Designing a minibinder against a DUF1877 domain-containing protein

This site on a DUF1877 domain-containing protein from Actinomycetes mixes tryptophans, phenylalanines and aliphatic side chains with acidic groups and exposed backbone. A binder has to cover the greasy surface without stranding the polar atoms beside it.

Target sequence: MHVAGQTEIAALFQASPVILRCMALTQQLARVSLRYLEVCREAARISPVGDPQWDPPADDTLDLDWAIWELLWFYRRMQPDARQIPVLQRAISGDSDSTVSFLNHSAVYDGFDAPPTLLTPAAVSQVAGELATMNIGPLLETLPAYREAGGFSRFIGDPRTYLVDHFTLLRRFYSAASKREMAVVTWVD

Starting minibinder, 67 residues: MRYSLELTEKGKLVIRREEDDTYYHISRMEDGIIRALDLRDGEFYIFYLDDDGNVYDEEEYYRRFLR

Folding the sequences together gives this model.
Amino acid sequence: MHVAGQTEIAALFQASPVILRCMALTQQLARVSLRYLEVCREAARISPVGDPQWDPPADDTLDLDWAIWELLWFYRRMQPDARQIPVLQRAISGDSDSTVSFLNHSAVYDGFDAPPTLLTPAAVSQVAGELATMNIGPLLETLPAYREAGGFSRFIGDPRTYLVDHFTLLRRFYSAASKREMAVVTWVD
Amino acid sequence: MRYSLELTEKGKLVIRREEDDTYYHISRMEDGIIRALDLRDGEFYIFYLDDDGNVYDEEEYYRRFLR
Repeated sequence: MHVAGQTEIAALFQASPVILRCMALTQQLARVSLRYLEVCREAARISPVGDPQWDPPADDTLDLDWAIWELLWFYRRMQPDARQIPVLQRAISGDSDSTVSFLNHSAVYDGFDAPPTLLTPAAVSQVAGELATMNIGPLLETLPAYREAGGFSRFIGDPRTYLVDHFTLLRRFYSAASKREMAVVTWVD
Repeated sequence: MRYSLELTEKGKLVIRREEDDTYYHISRMEDGIIRALDLRDGEFYIFYLDDDGNVYDEEEYYRRFLR
């Protein structure tokens, strides 16, 4: 058992917020070829413990923190019918029947409530096209009203910059994945 | 409701609601205040951590400490 005690964890909260931020699970994306996925599938099949040896190149991964989930909740509260919602959700959660079972392994993620999901290269192309023309500006104009209603409660930092920066990273990530005809795997780690 | 703050085998922090194993993913934490996400409903919640390591949701914190 590697679970730390409550008192030890409380002591960590008294330390540095930067150190504690490194201990958070966040939304991860990787763009990978279908060939790479087959290598991982075969590694898992051969391994006595099912280890897929999942280690996508760092240049092809993106840590989105929880920024797109923040953006989604902001949309759901302020513009619940926005066409942007299903596109953003798909971009970070994949398709509902696209789990990659060989990646559902403790060597990949901590195994809570967010097993890895997949978007095929065709799905990635669709999402990339939608993101390329997406404008979050009208939503951002409602940020003062959203905050007055309790949005971003106890949020540390500037939520506008946080959302814009991560949305920009997401759009660029999918654009490159689409041009390279890659799949995208999403997981929490 | 009872909550625990857990450290995983990889050294990551998560909040678990003990009654039903709902997990809350920490997005921000400072000064004993935790903002966390429930992936099932996509909603962000506020939790409070005391000096003894106890975790309270917003409702319980209000009832214990703000009245």

All structures and binding effects here are computed estimates that experiments would have to confirm. Each round makes substitutions in the reference, the best binder so far.

Round 1. T8K changes a threonine hydrogen-bonded to target Asp110, and L37I a leucine against target Trp66 and Trp69. Is predicted binding increased, decreased or unchanged? Result: Essentially unchanged, so the reference stays. Both positions keep their packing. The hydrogen bond is lost, so it may be dispensable or offset elsewhere.

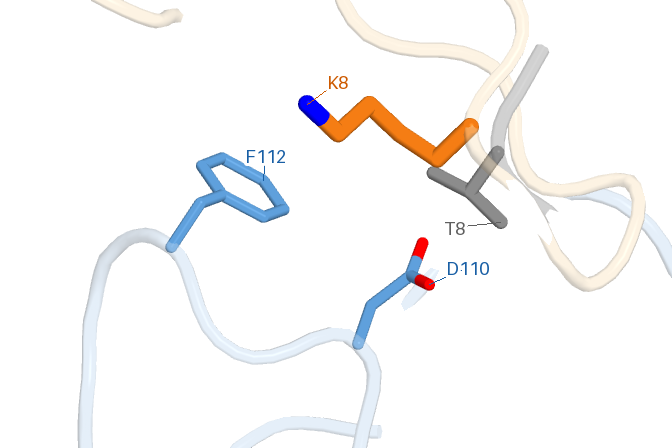
T8K beside target Asp110 and Phe112, with the old side chain gray, the new one orange and target residues blue. Here and below, any dashes link polar atoms that lie close in one sampled model; some don't hold up in repeat predictions, and the text doesn't count them.

Round 2. L7R replaces a leucine on target Ala4, and H25Y a histidine touching target Trp66 and hydrogen-bonding to Asp113. Would this be a step backward? Result: No, the prediction is more like standing still, and neither is kept. The arginine pairs with target Glu8, and the tyrosine adds packing on target Leu25, Phe112 and Val188. Packing lost elsewhere may cancel these gains.

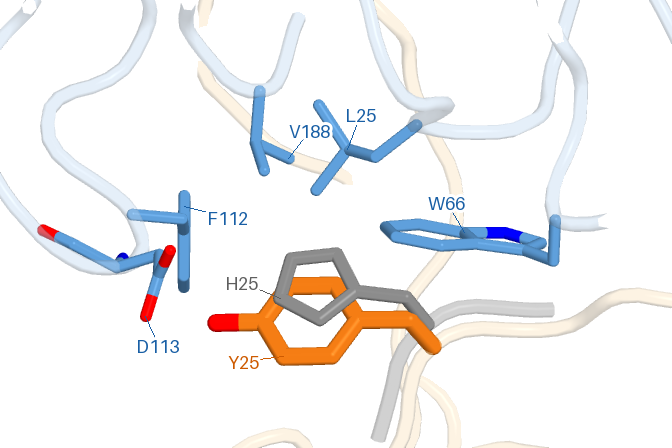
H25Y among target Leu25, Trp66, Phe112, Asp113 and Val188.

Round 3. T8S, L13V, L39V and E43L alter residues touching, respectively, the target's Asp110, Met23, Trp66 and Trp73, among others. Does the variant at least equal the reference? Result: No, it is predicted to fall far short. No reliable complex emerges. Shortening two packed leucines may contribute, but neither is tested alone.

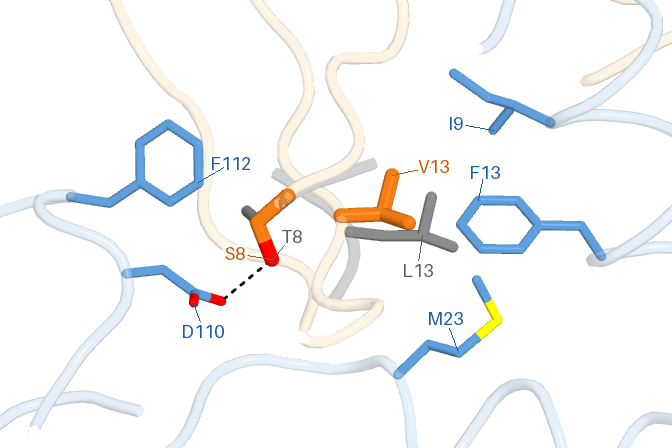
L13V and T8S with target Ile9, Phe13, Met23, Asp110 and Phe112.

Round 4. I34M changes a fourth-strand isoleucine resting on target Phe13. Does it reduce binding? Result: No, it increases predicted binding and joins the reference. Methionine touches the same ring, so the contacts do not explain the gain, though an unbranched, flexible chain may fit more easily.

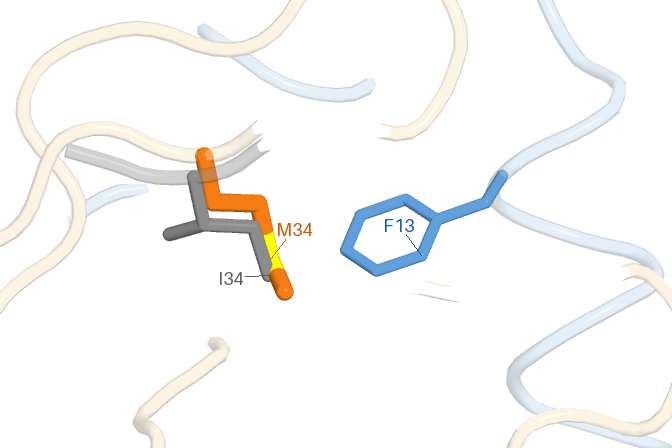
I34M beside target Phe13.

Round 5. K12Y replaces a second-strand lysine lying against target Met23 and Leu25. What is it likely to do to binding? Result: It is expected to diminish it greatly. Tyrosine adds contacts with target Ala24 and Asp189, while binder Met34 leaves target Phe13. A flexible cation may suit the neighbourhood of that aspartate better than a rigid ring.

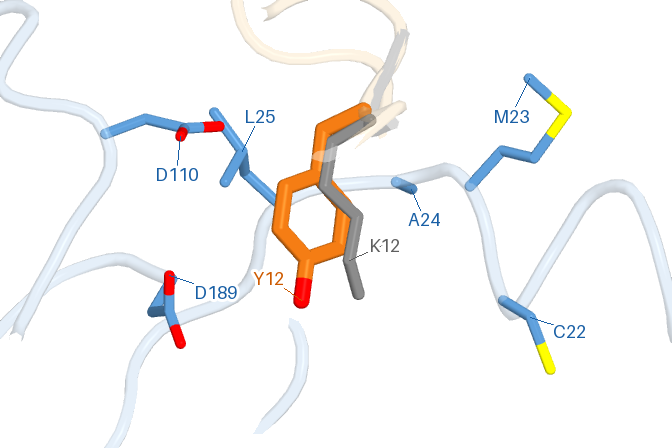
K12Y with target Met23, Ala24, Leu25 and Asp189.

Round 6. K10Y replaces a loop lysine that bonds to target backbone and forms a salt bridge with target Asp189. D52T changes a loop residue grazing target Gln6. How does binding shift, if at all? Result: Sharply downward in the prediction. The binder cannot be placed with confidence. Losing the lysine's polar links is a plausible but unisolated cause.

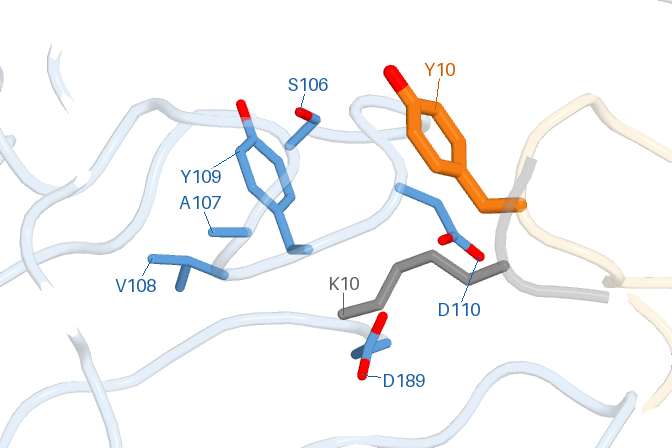
K10Y with target Ser106, Val108, Asp110 and Asp189.

Round 7. L7R changes the first-strand leucine on target Ala4, and E9P a loop glutamate on target Met1. Does predicted binding rise, fall or hold? Result: It rises, and both enter the reference. The new residues only brush the target, while binder Lys12 and Leu13 shift their packing. Proline may stiffen the loop helpfully, but the credit belongs to the pair.

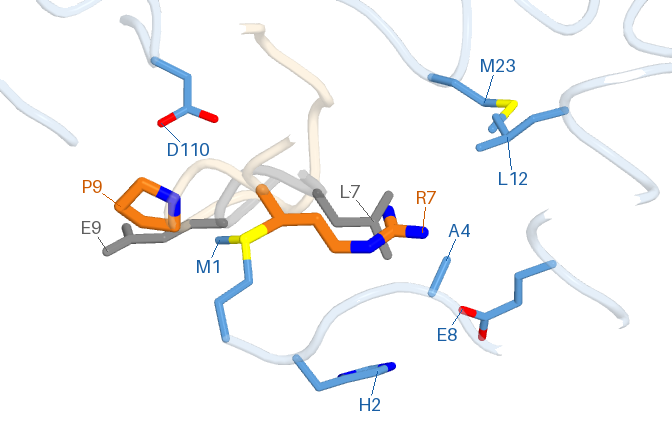
L7R and E9P with target Met1, Ala4, Glu8 and Asp110.

Round 8. K12L, S27Y and I33E alter residues against the target's Cys22 to Leu25 stretch, Trp66 and Arg154, respectively. D52E changes one with no lasting contact. Would this set the binder back? Result: Yes, predicted binding worsens greatly. With no dependable model of the complex, the cause is unclear, although binder Lys12 is again removed.

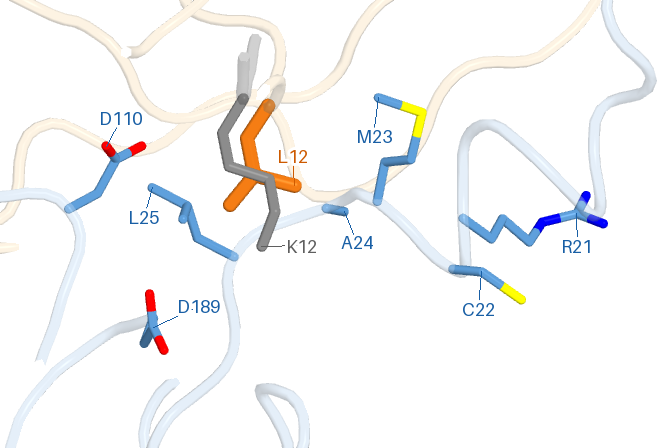
K12L with target Cys22, Met23, Ala24 and Leu25.

Round 9. R28V replaces an arginine on target Phe155, Ile156 and Tyr162. M29F, L37F and I46E alter residues on target Leu20, Trp66 and Arg154, respectively. Does this variant clear the bar set by the reference? Result: No, its computed binding falls well below it. No trustworthy arrangement is found, so contacts cannot assign the blame.

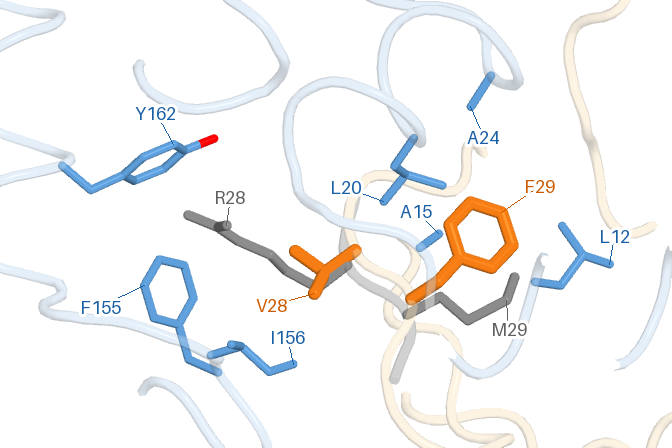
M29F and R28V laid onto the reference's pose, near target Leu20, Phe155, Ile156 and Tyr162.

Round 10. R35E replaces an arginine that pairs with target Glu70 and lies against Phe152 and Phe155. R7M, L39V and L49K alter residues near target Glu8, Trp69 and Phe13, respectively. Do they weaken binding? Result: Yes, predicted binding drops steeply. Binder Glu35 now faces a like charge on target Glu70 and loses the aromatic contacts, probably contributing to the drop.

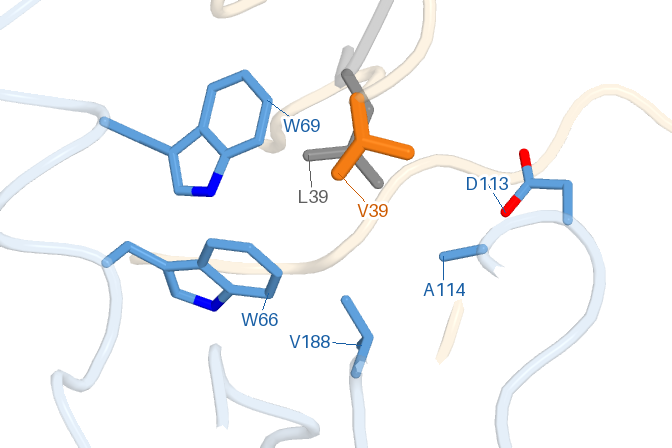
L39V with target Trp66, Trp69 and Asp113.

Round 11. I26V and E30R change third-strand residues touching target Leu20 and Ile156, respectively. What is their likely effect? Result: Much weaker binding is predicted. Both new residues keep those partners, so the contacts leave the loss unexplained.

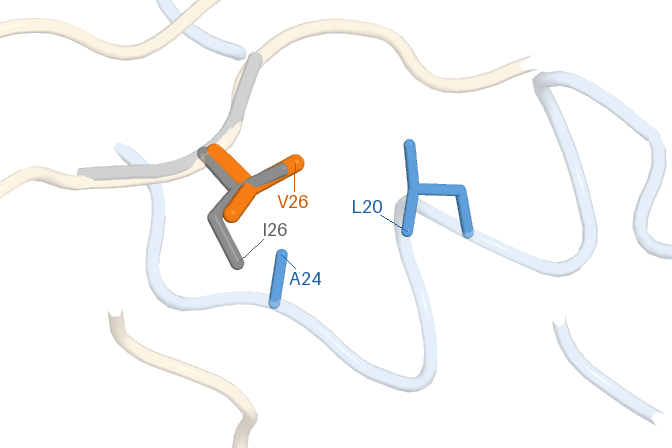
I26V beside target Leu20 and Ala24.

Round 12. P9N and G42I change residues skimming target Asp110 and Trp69, respectively. K12Y replaces the lysine along target Cys22 to Leu25, and Y23V a tyrosine on target Phe112. Which way, if any, does binding move? Result: Far downward in the model. Binder Ile42 adds packing on target Trp69, Trp73 and Arg76, but K12Y, already harmful alone, may outweigh it.

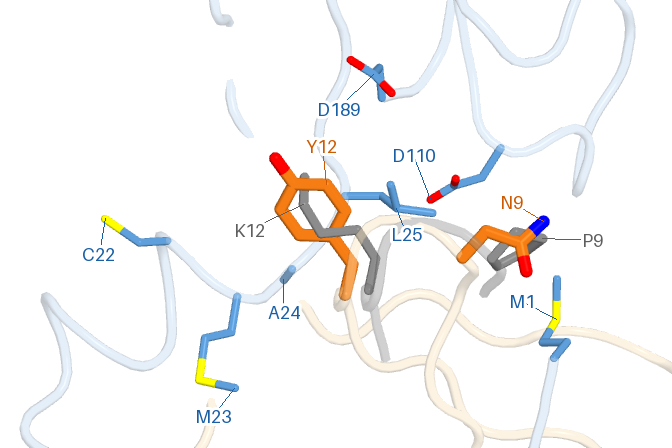
K12Y and P9N with target Met23, Leu25, Asp110 and Asp189.

Round 13. R28L and R35Q replace the arginines on target Phe155, L39Y a loop leucine on target Trp66 and Trp69, and D52A an aspartate without a steady partner. Is computed binding higher, lower or the same? Result: Much lower. No convincing complex forms. Glutamine cannot keep the salt bridge to target Glu70, which may be part of the reason.

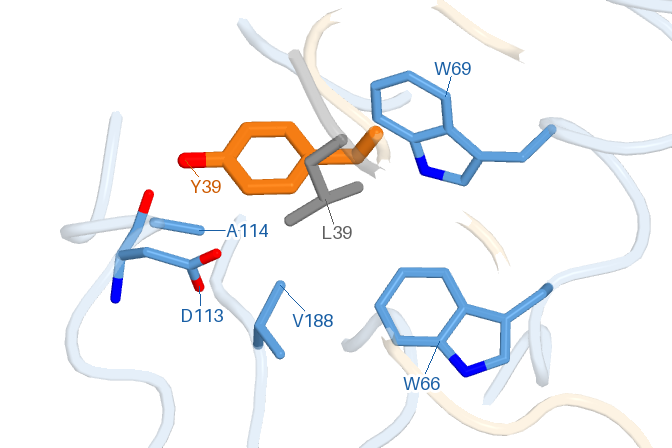
L39Y laid onto the reference's pose, near target Trp66, Trp69 and Asp113.

Round 14. R28L alone replaces the arginine against target Phe155, Ile156 and Tyr162. Is that a step backward? Result: Yes, predicted binding worsens, though less than in round 13. Leucine keeps the first two contacts but misses the tyrosine. This position may prefer a side chain with a polar tip.

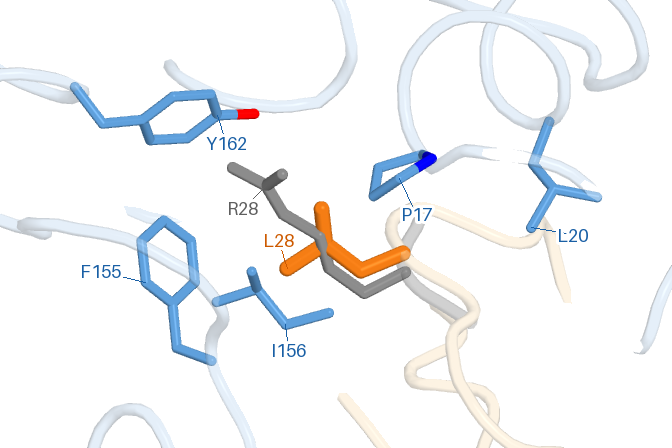
R28L with target Phe155, Ile156 and Tyr162.

Round 15. H25Q replaces the histidine that touches target Trp66 and hydrogen-bonds to Asp113. Is the variant at least as good as the reference? Result: Yes, it roughly matches it in the prediction, but is not adopted. Glutamine lies against target Leu25 and Trp66 without that hydrogen bond, suggesting the bond is optional.

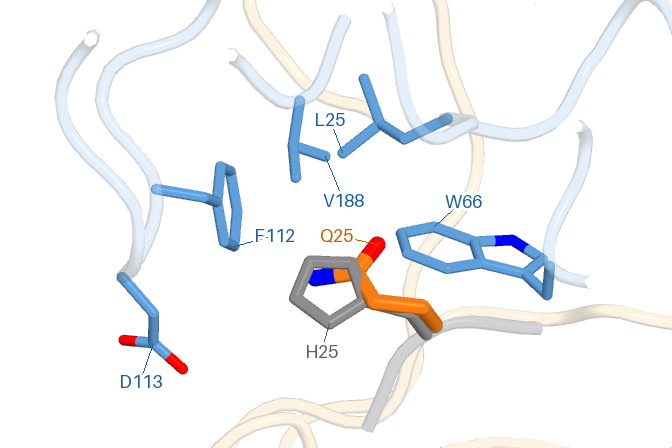
H25Q with target Leu25, Trp66 and Asp113.

Round 16. R7L and D31N change residues grazing target Glu8 and Phe13, while M29F and I33V change residues on target Leu20 and Arg154, respectively. Do they reduce binding? Result: No, predicted binding holds, and the reference stays. Binder Leu7 regains target Ala4, and binder Phe29 and Val33 retain target Leu20 and Arg154. Small gains and losses may balance.

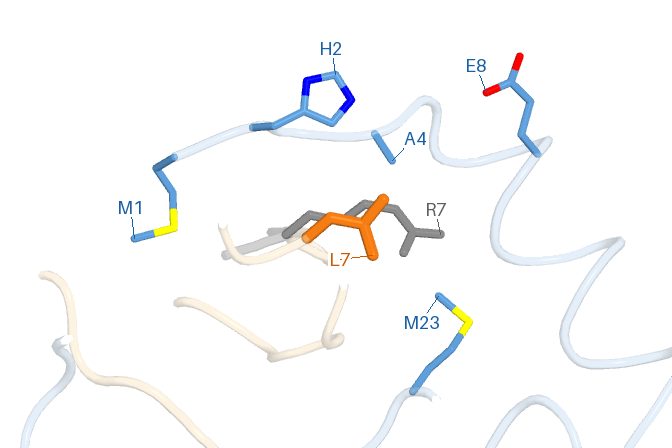
R7L with target Met1, His2, Ala4 and Glu8.

Round 17. H25V, R28Q and M29Y alter third-strand residues on target Trp66, Phe155 and Leu20, respectively. D51E changes a loop residue brushing target Ile9 and Phe13. What are they likely to do? Result: They are predicted to enhance binding, and all four are carried forward. Binder Val25 meets target Leu25, Trp66 and Phe112. Binder Gln28 packs against target Phe155 and hydrogen-bonds to the Ile156 backbone, which a leucine side chain cannot do. The other two touch only lightly. Valine's packing and glutamine's bond are plausible reasons, though neither is isolated.

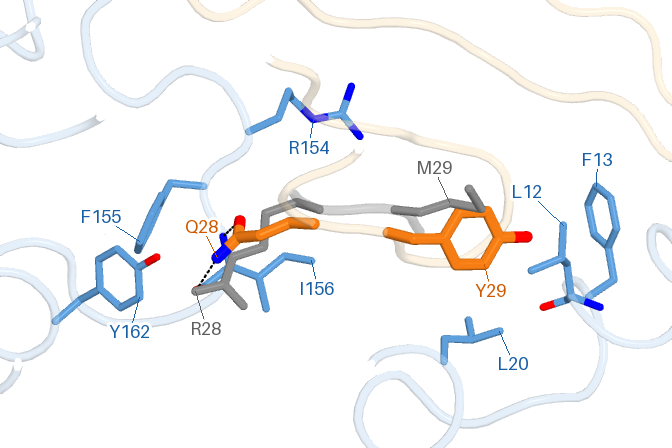
R28Q and M29Y with target Phe13, Leu20, Phe155 and Ile156.

Round 18. E6K changes a glutamate on target His2 and Val3, and R35V the arginine paired with target Glu70. D50S and E51D alter residues with little or no contact. How, if at all, does binding shift? Result: Steeply downward, as computed. Binder Val35 reaches only target Ile156, and binder Arg7 loses the links it has in the reference to target His2 and Glu8. Either disruption could matter.

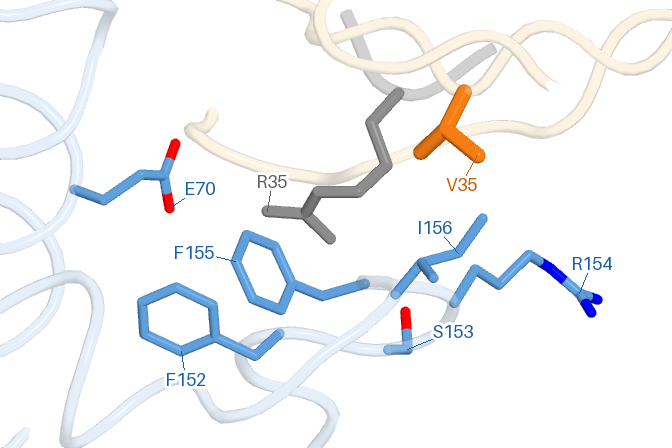
R35V with target Glu70, Phe152, Ser153, Phe155 and Ile156.

The best design is that of round 17, predicted to bind far better than the start, with a confidently modelled interface. It carries L7R, E9P, H25V, R28Q, M29Y, I34M and D51E.

Final sequence: MRYSLERTPKGKLVIRREEDDTYYVISQYEDGIMRALDLRDGEFYIFYLDEDGNVYDEEEYYRRFLR

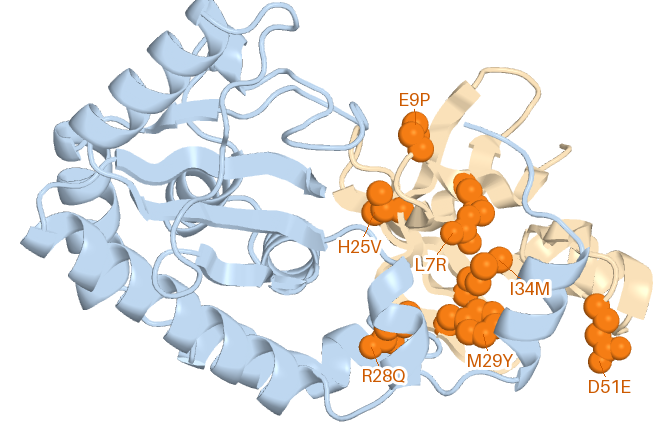
The final complex, with the target pale blue, the binder pale orange and side chains that differ from the start as orange spheres.

The predictions favor a binder whose strands combine backbone pairing with nonpolar cover. Binder Leu5, Arg7 and Leu13 form backbone hydrogen bonds with target Ala4, His2 and Met23. Binder Val25, Leu37, Leu39 and Phe44 cover the target's tryptophans, and binder Leu49 meets target Ile9 and Phe13. Binder position 25 accepts varied side chains, and position 34 does better with methionine than isoleucine.

They also favor long polar side chains at particular binder positions: arginine at 35 for target Glu70 and the nearby phenylalanines, lysines at 10 and 12 for target backbone, and glutamine or arginine over leucine at 28. Avoid tyrosine at 12, and be wary of replacing binder Arg35 or Lys10: every variant that does so fares far worse, though always alongside other substitutions. Extra contacts alone do not guarantee better predicted binding.